Designing a minibinder for a bacterial DNA (cytosine-5)-methyltransferase

A phenylalanine on a loop, directly after a glycine, is the landmark of this site on a bacterial DNA (cytosine-5)-methyltransferase. The target sequence may represent just one domain of the enzyme, and the binder is a helical protein of 66 residues. Nothing here is measured: every structure and outcome comes from structure prediction.

Target: MKRSPILQQHVKEMRSYPTKAEQLLWQALRNRNFHGFKFRRQQQLGFYIVDFVCYEAKLIIELDGVHHADLVKTLEDEERTAELTKMGFRVLRFWNSDVEESWGVVMGAIEKMLLP

Starting binder: SIKKKIKLLKLIENILNIIVILQQLEKSEETEEDDEDDRIAKEINRKVFEESLAENISEFKKVLAQ

Predicted complex (target, then binder):
Amino acid sequence: MKRSPILQQHVKEMRSYPTKAEQLLWQALRNRNFHGFKFRRQQQLGFYIVDFVCYEAKLIIELDGVHHADLVKTLEDEERTAELTKMGFRVLRFWNSDVEESWGVVMGAIEKMLLP
Amino acid sequence: SIKKKIKLLKLIENILNIIVILQQLEKSEETEEDDEDDRIAKEINRKVFEESLAENISEFKKVLAQ
């Protein structure tokens, strides 16, 4: 069942202020700083705006600040991941707290996806 | 019924919005620095939105015929 995804692409989503975790990760990924891979942020892929994407590696990275997801959010996340996977991407998800508090683990997981 | 009419109006809204997105996609300019990524993204998005458009039109016809 399709929601009205165009509303999810509304200008308000494009104007949201980046979290501290988003800023930290972007500084590490921008300008090919991470193993020479080019990442872009806030990219539209289909009906979704993804936090970070590397097209050459087909890798999407998503940050989430909500630790207590209800059933509706879980189903929406599964649909989102399924659609992004159908487009050919692998999806890594981290909590914002992982980026802020477990940096080595986050970067190690990203490295593993980029450098099999 | 009013539920049927609401569903049809939602489908029309989706169809029109997807058409606008596709028109904007064809007009978009890419920076010289990111041409290959922008081209890949544009093609992915075109495919996704064209498939969604066809699906919404098909569903509209089904609901209309009920």

The landmark is the target's Phe47. At the start it is touched by Ile18 from the binder's first helix and by Val48, Phe49 and Ser52 from the second. Further back along the second helix, Asn45 hydrogen bonds to the target's backbone, Ile44 meets the target's Met87 and Phe89, and Ala41 lies against its Tyr55. The binder's Asp37 and Asp38 form salt bridges with the target's Lys38 and Arg40, respectively. Every swap is made in the binder, on the best design so far.

Bearing the V48P swap, the binder is predicted to bind far less strongly. Val48 sits in the second helix against the target's Gly46, Phe47 and Met87, and with proline no reliable complex emerges. Proline lacks the amide hydrogen that a helix needs, so it probably distorts this part of the binding face.

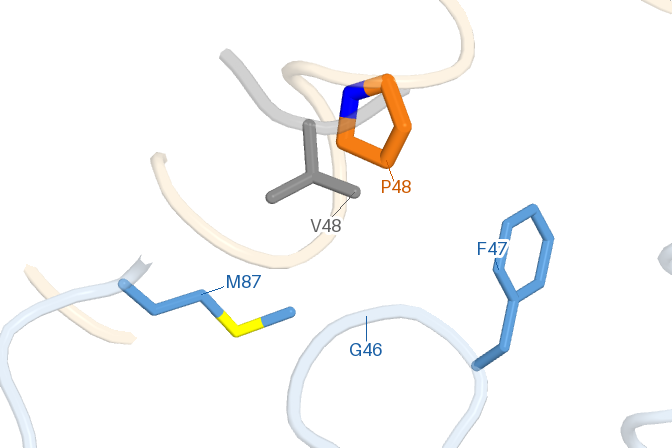
V48P beside the target's Gly46, Phe47 and Met87, with the old side chain gray, the new one orange and target residues blue. In every panel, a dashed line is a polar contact in that particular model; the text follows the consensus of the predictions, so the two can differ.

With A41T and F49L, predicted binding comes out far weaker than for the starting design, and the binder has no dependable placement. Threonine adds a branch where alanine meets the target's Tyr55, while leucine removes the ring lying against its Gly46 and Phe47. Either could be responsible.

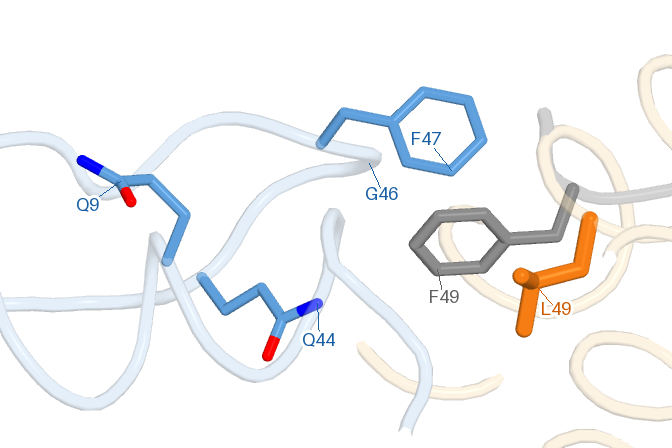
F49L near the target's Gln44, Gly46 and Phe47.

The predicted outcome for A41E with E55R is a large loss of binding. The binder's Glu55 has no lasting contact to give up, whereas its Ala41 rests on the target's Tyr55, where a long, charged side chain may fit poorly. The model cannot place this variant with confidence, and the two effects cannot be separated.

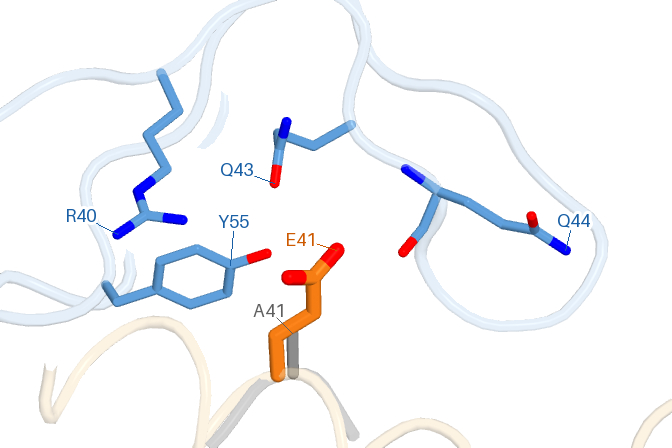
A41E near the target's Arg40, Gln44 and Tyr55.

Carrying N14F and I44R, the binder is expected to bind much less strongly. Asn14, in the first helix, only grazes the target's Ile6, but Ile44 covers the target's Met87 and Phe89. Putting a charge on that nonpolar patch is a plausible reason why no convincing complex forms, though the new phenylalanine may contribute.

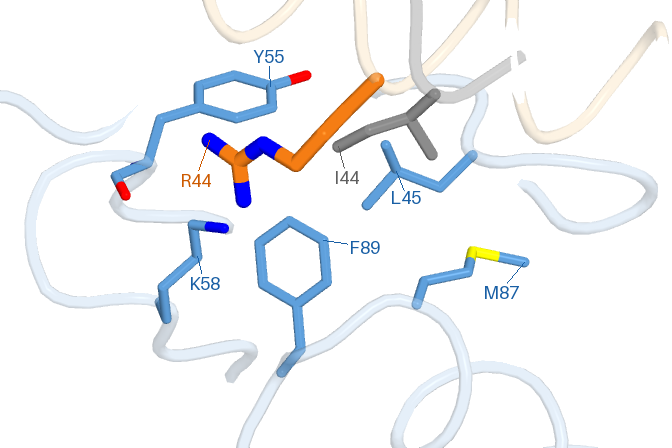
I44R, overlaid on the earlier design's pose, with the target's Leu45, Met87 and Phe89.

With I44L, modelled binding is weaker than for the starting design. Leucine keeps the contact with the target's Phe89 but loses the one with Met87. Since the two side chains are isomers that differ in where they branch, shape appears to matter here as well as hydrophobicity.

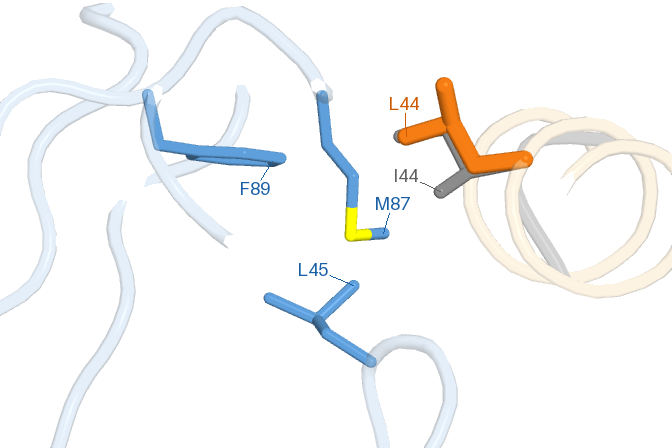
I44L beside the target's Leu45, Met87 and Phe89.

For E50K, the predicted effect on binding is a wash. Neither glutamate nor lysine at this second-helix position keeps in touch with the target, which probably explains why reversing the charge matters so little. The starting design remains the best so far.

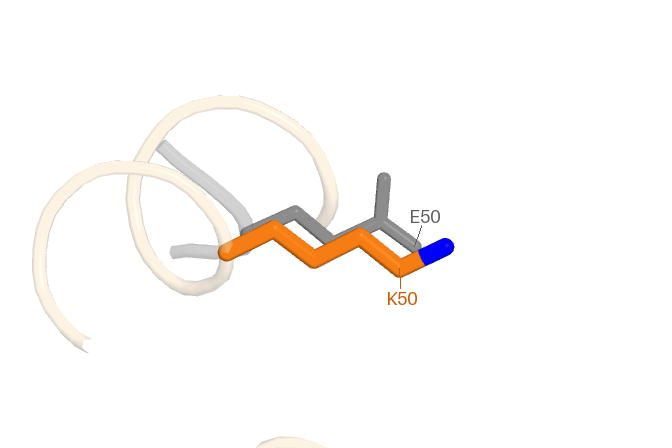
E50K, with no target residue near enough to be drawn.

Bearing K4E and F49Y, the binder is predicted to bind more strongly, and both swaps are carried forward. Position 4, in the first helix, makes no persistent contact before or after. Tyr49 keeps its ring against the target's Gly46 and Phe47 and adds a hydrogen bond to the Gly46 backbone, while the binder shifts on the site. That bond is an attractive explanation, but neither swap is tested alone.

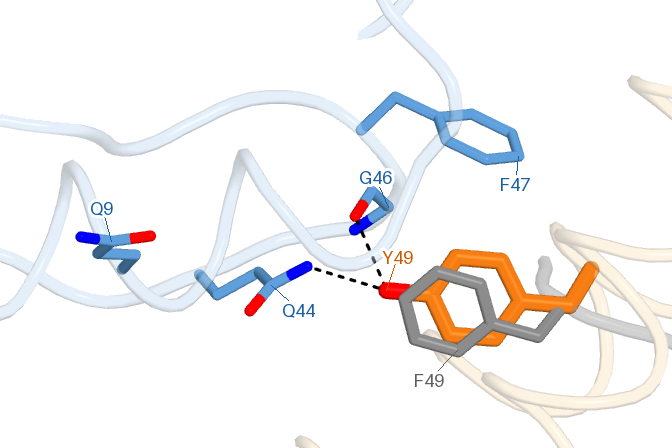
F49Y with the target's Gln44, Gly46 and Phe47.

With D38M, computed binding comes out weaker than for the best design so far. Methionine cannot replace the salt bridge from the binder's Asp38 to the target's Arg40, and it finds no other partner. The binder moves, and its Asp37 also loses the salt bridge to the target's Lys38, suggesting that these neighboring charge pairs support each other.

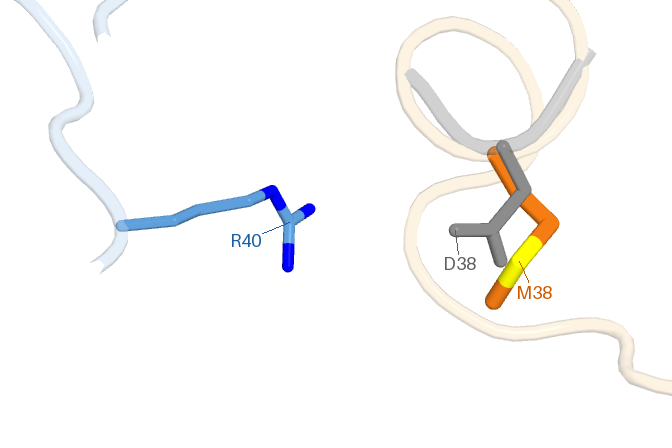
D38M beside the target's Arg40.

The predicted outcome for I21R is a gain in binding, and this variant becomes the best design so far. Ile21, in the first helix, only brushes the target's Ser4 and Phe47, whereas arginine settles against Phe47. Its long chain and flat, charged tip generally suit aromatic rings. The binder also shifts, restoring a contact between its Ile18 and that ring and bringing its Asn45 against the target's Leu45, so the benefit may be spread over several positions.

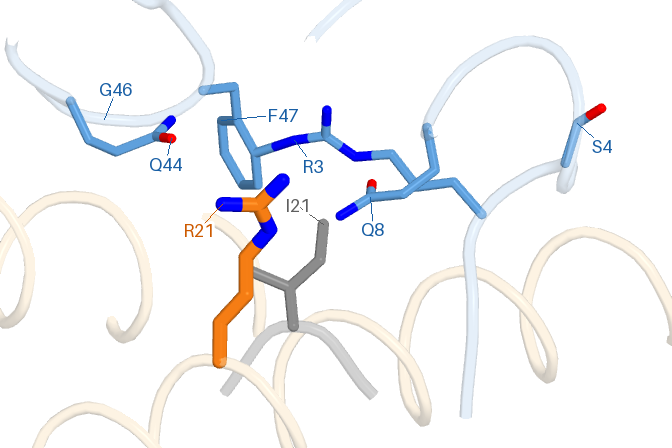
I21R near the target's Ser4, Gly46 and Phe47.

Carrying A41M, the binder is expected to bind less strongly. Methionine touches the target's Tyr55 just as alanine does, so the contacts alone do not explain the loss. One possibility is that the second helix lies too close to the target here to accommodate a longer side chain comfortably.

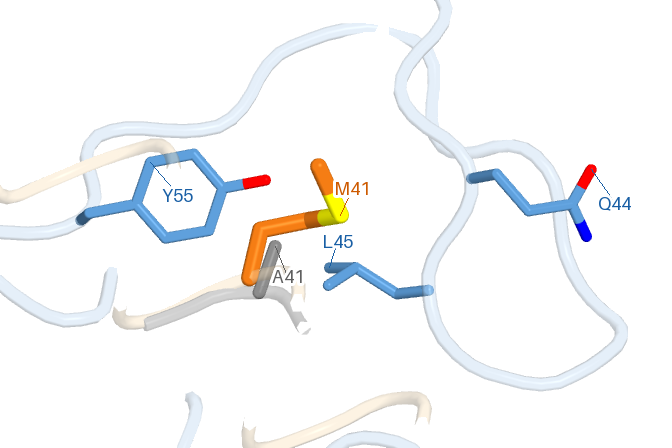
A41M with the target's Gln44, Leu45 and Tyr55.

With Y49W, predicted binding is about equal to that of the best design so far. Although the binder shifts, tryptophan still lies against the target's Gly46 and Phe47 and hydrogen bonds to the Gly46 backbone. Either aromatic side chain with a hydrogen bond donor seems to serve, and tyrosine is retained.

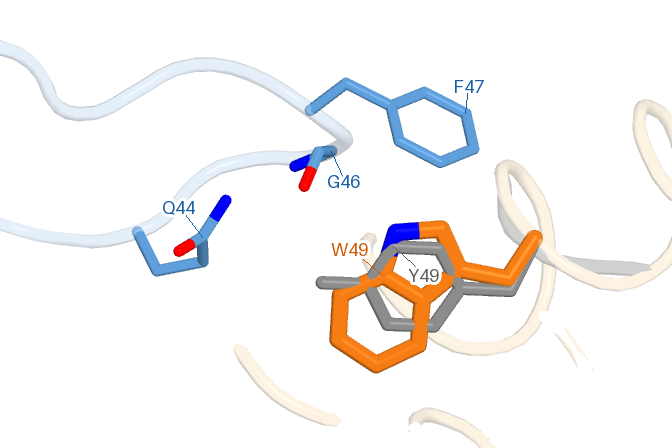
Y49W, with the old binder overlaid on the new pose, near the target's Gln44, Gly46 and Phe47.

For E13K, the modelled effect on binding is negligible, and the swap is not kept. Neither side chain at this first-helix position holds a contact with the target, so the charge reversal probably has little to act on.

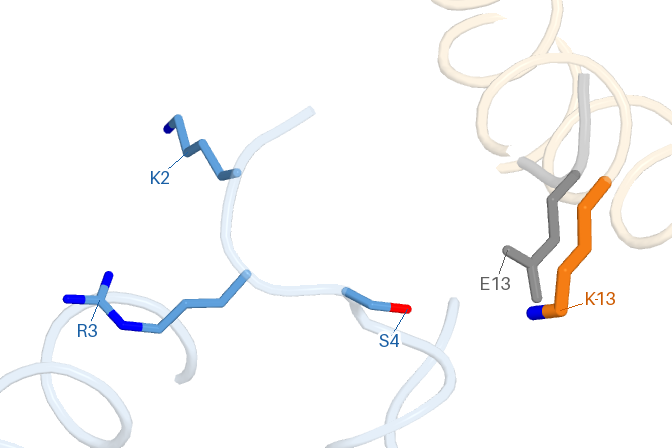
E13K near the target's Lys2, Arg3 and Ser4.

Bearing A41F and I44W, the binder is predicted to bind far less strongly. Ala41 faces the target's Tyr55, and Ile44 by now fits among its Leu45, Met87 and Phe89. With large rings on successive helical turns, no trustworthy complex appears. Crowding is a likely cause, though it cannot be assigned to either swap.

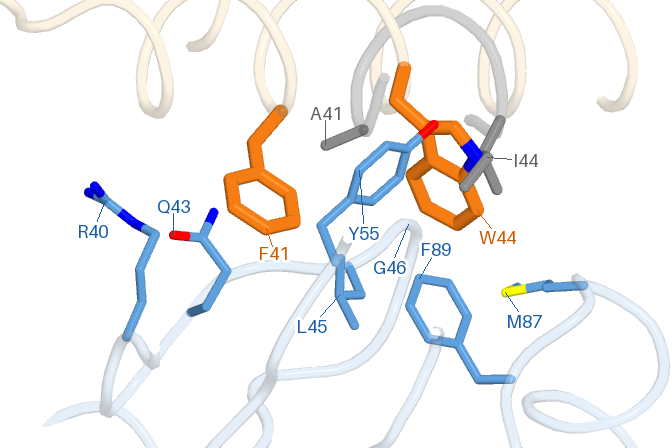
I44W and A41F among the target's Leu45, Tyr55, Met87 and Phe89.

With R21S, computed binding comes out weaker than for the best design so far. Serine loses arginine's contact with the target's Phe47, and the binder moves. Together with the earlier result for isoleucine, this suggests that position 21 needs enough reach to lie against the ring.

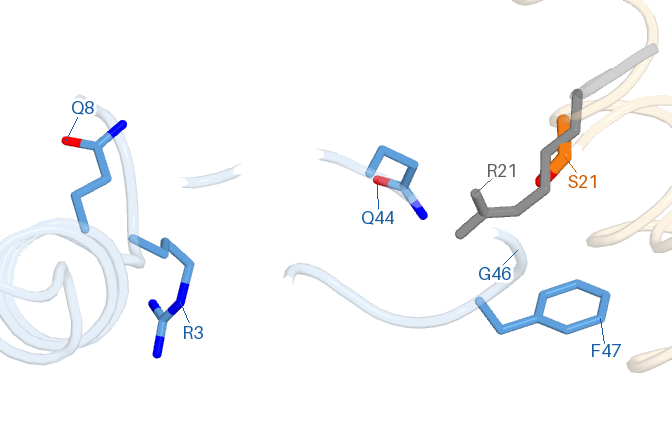
R21S near the target's Gln44, Gly46 and Phe47.

The predicted outcome for D35H with Y49I is a large loss of binding, with no assured placement of the binder. Asp35, in a binder loop, forms salt bridges with the target's Lys38 and Arg40, and histidine removes its negative charge. Isoleucine offers neither Tyr49's ring nor its side-chain hydrogen bond to the target's Gly46. Either loss could matter, or both.

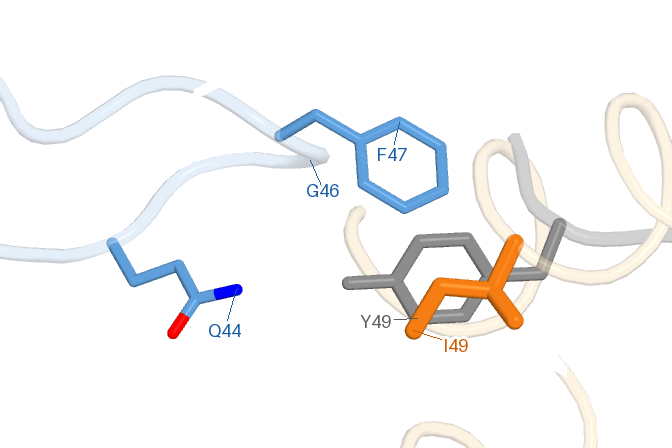
Y49I beside the target's Gln44, Gly46 and Phe47.

Carrying V48T, the binder is expected to bind with roughly unchanged strength. Threonine resembles valine in shape and stays against the target's Gly46 and Phe47, though it loses Met87. Elsewhere, the binder's Asn14 gains a hydrogen bond to the target's Ser4, perhaps offsetting that loss. Valine is retained.

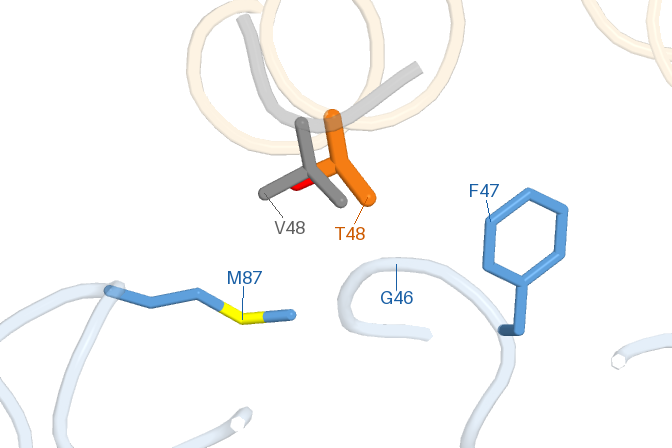
V48T with the target's Gly46, Phe47 and Met87.

With I18R, modelled binding is weaker than for the best design so far. Both side chains touch the target's Phe47 from the first helix, so no lost contact accounts for the result. A compact nonpolar residue may simply fit better here, or a positive charge may be unwelcome one turn from the binder's Arg21.

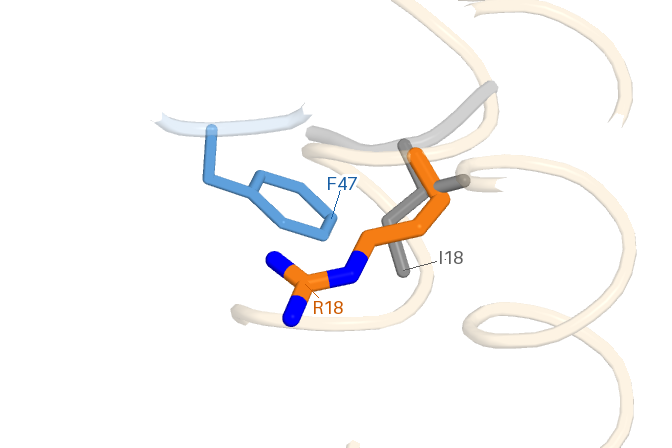
I18R beside the target's Phe47.

For N17Y, the predicted effect on binding is a loss. Asn17, in the first helix, has no lasting contact at this stage, and tyrosine reaches the target's Ile6 and Phe47. However, the binder's Arg21 loses its own contact with Phe47. The new ring seems to displace an interaction worth more than those it adds.

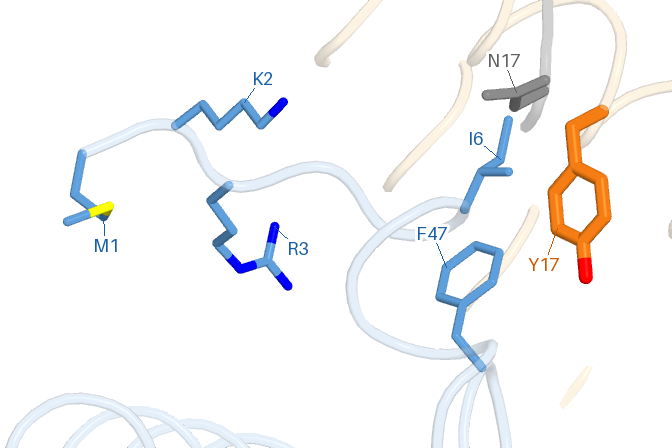
N17Y near the target's Arg3, Ile6 and Phe47.

Bearing E13R and N45L, the binder is predicted to bind much less strongly. Leucine cannot make Asn45's side-chain hydrogen bonds to the backbone of the target's Gln44 and Gly46. The binder adopts a different pose, with Leu45 against the target's Tyr55 and the formerly idle position 13 against its Phe47. Since lysine is tolerated at 13, the lost hydrogen bonds are the likelier cause, although N45L is not tested alone.

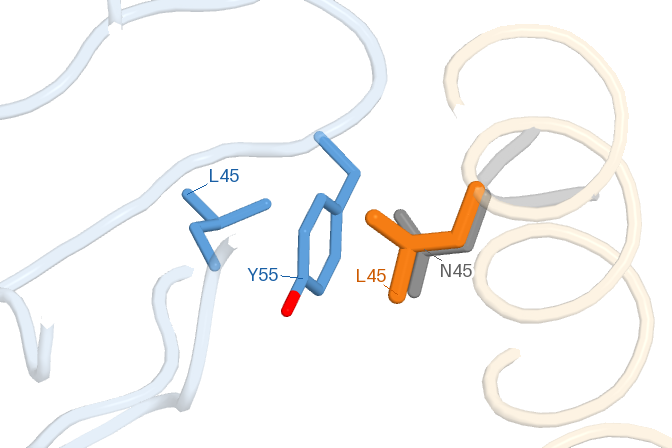
N45L, with the old binder overlaid on the new pose, near the target's Leu45 and Tyr55.

The best design overall combines K4E, F49Y and I21R. It is predicted to bind far more strongly than the starting design, and its interface is modelled with confidence.

Final binder: SIKEKIKLLKLIENILNIIVRLQQLEKSEETEEDDEDDRIAKEINRKVYEESLAENISEFKKVLAQ

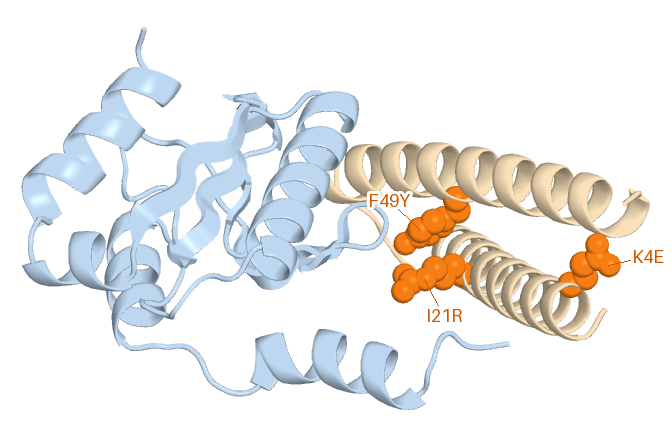
The final complex, with the target pale blue, the binder pale orange and the side chains that differ from the start as orange spheres.

The predictions favor a binder that surrounds the target's Phe47 from both helices, using isoleucine at 18, arginine at 21, valine or threonine at 48, and tyrosine or tryptophan at 49. Ser52 also touches the ring but is untested. The target's backbone at Gln44 and Gly46 appears to reward hydrogen bond partners, supplied by the binder's Asn45 and Tyr49.

Along the rest of the second helix, the predictions favor isoleucine at 44 for the target's Leu45, Met87 and Phe89, and a small alanine at 41 against its Tyr55. The target's Lys38 and Arg40 are met by the binder's aspartates at 35, 37 and 38, of which only the last is tested alone. Charge reversals at binder positions 13 and 50 make little difference.

The changes to avoid, on these predictions, are proline at 48, leucine at 44, extra bulk at 41, loss of the acid at 38, a short side chain at 21, arginine at 18 and tyrosine at 17. Charge or bulk at 44, aliphatic side chains at 45 or 49, and histidine at 35 also look unfavorable, though that evidence comes only from paired swaps.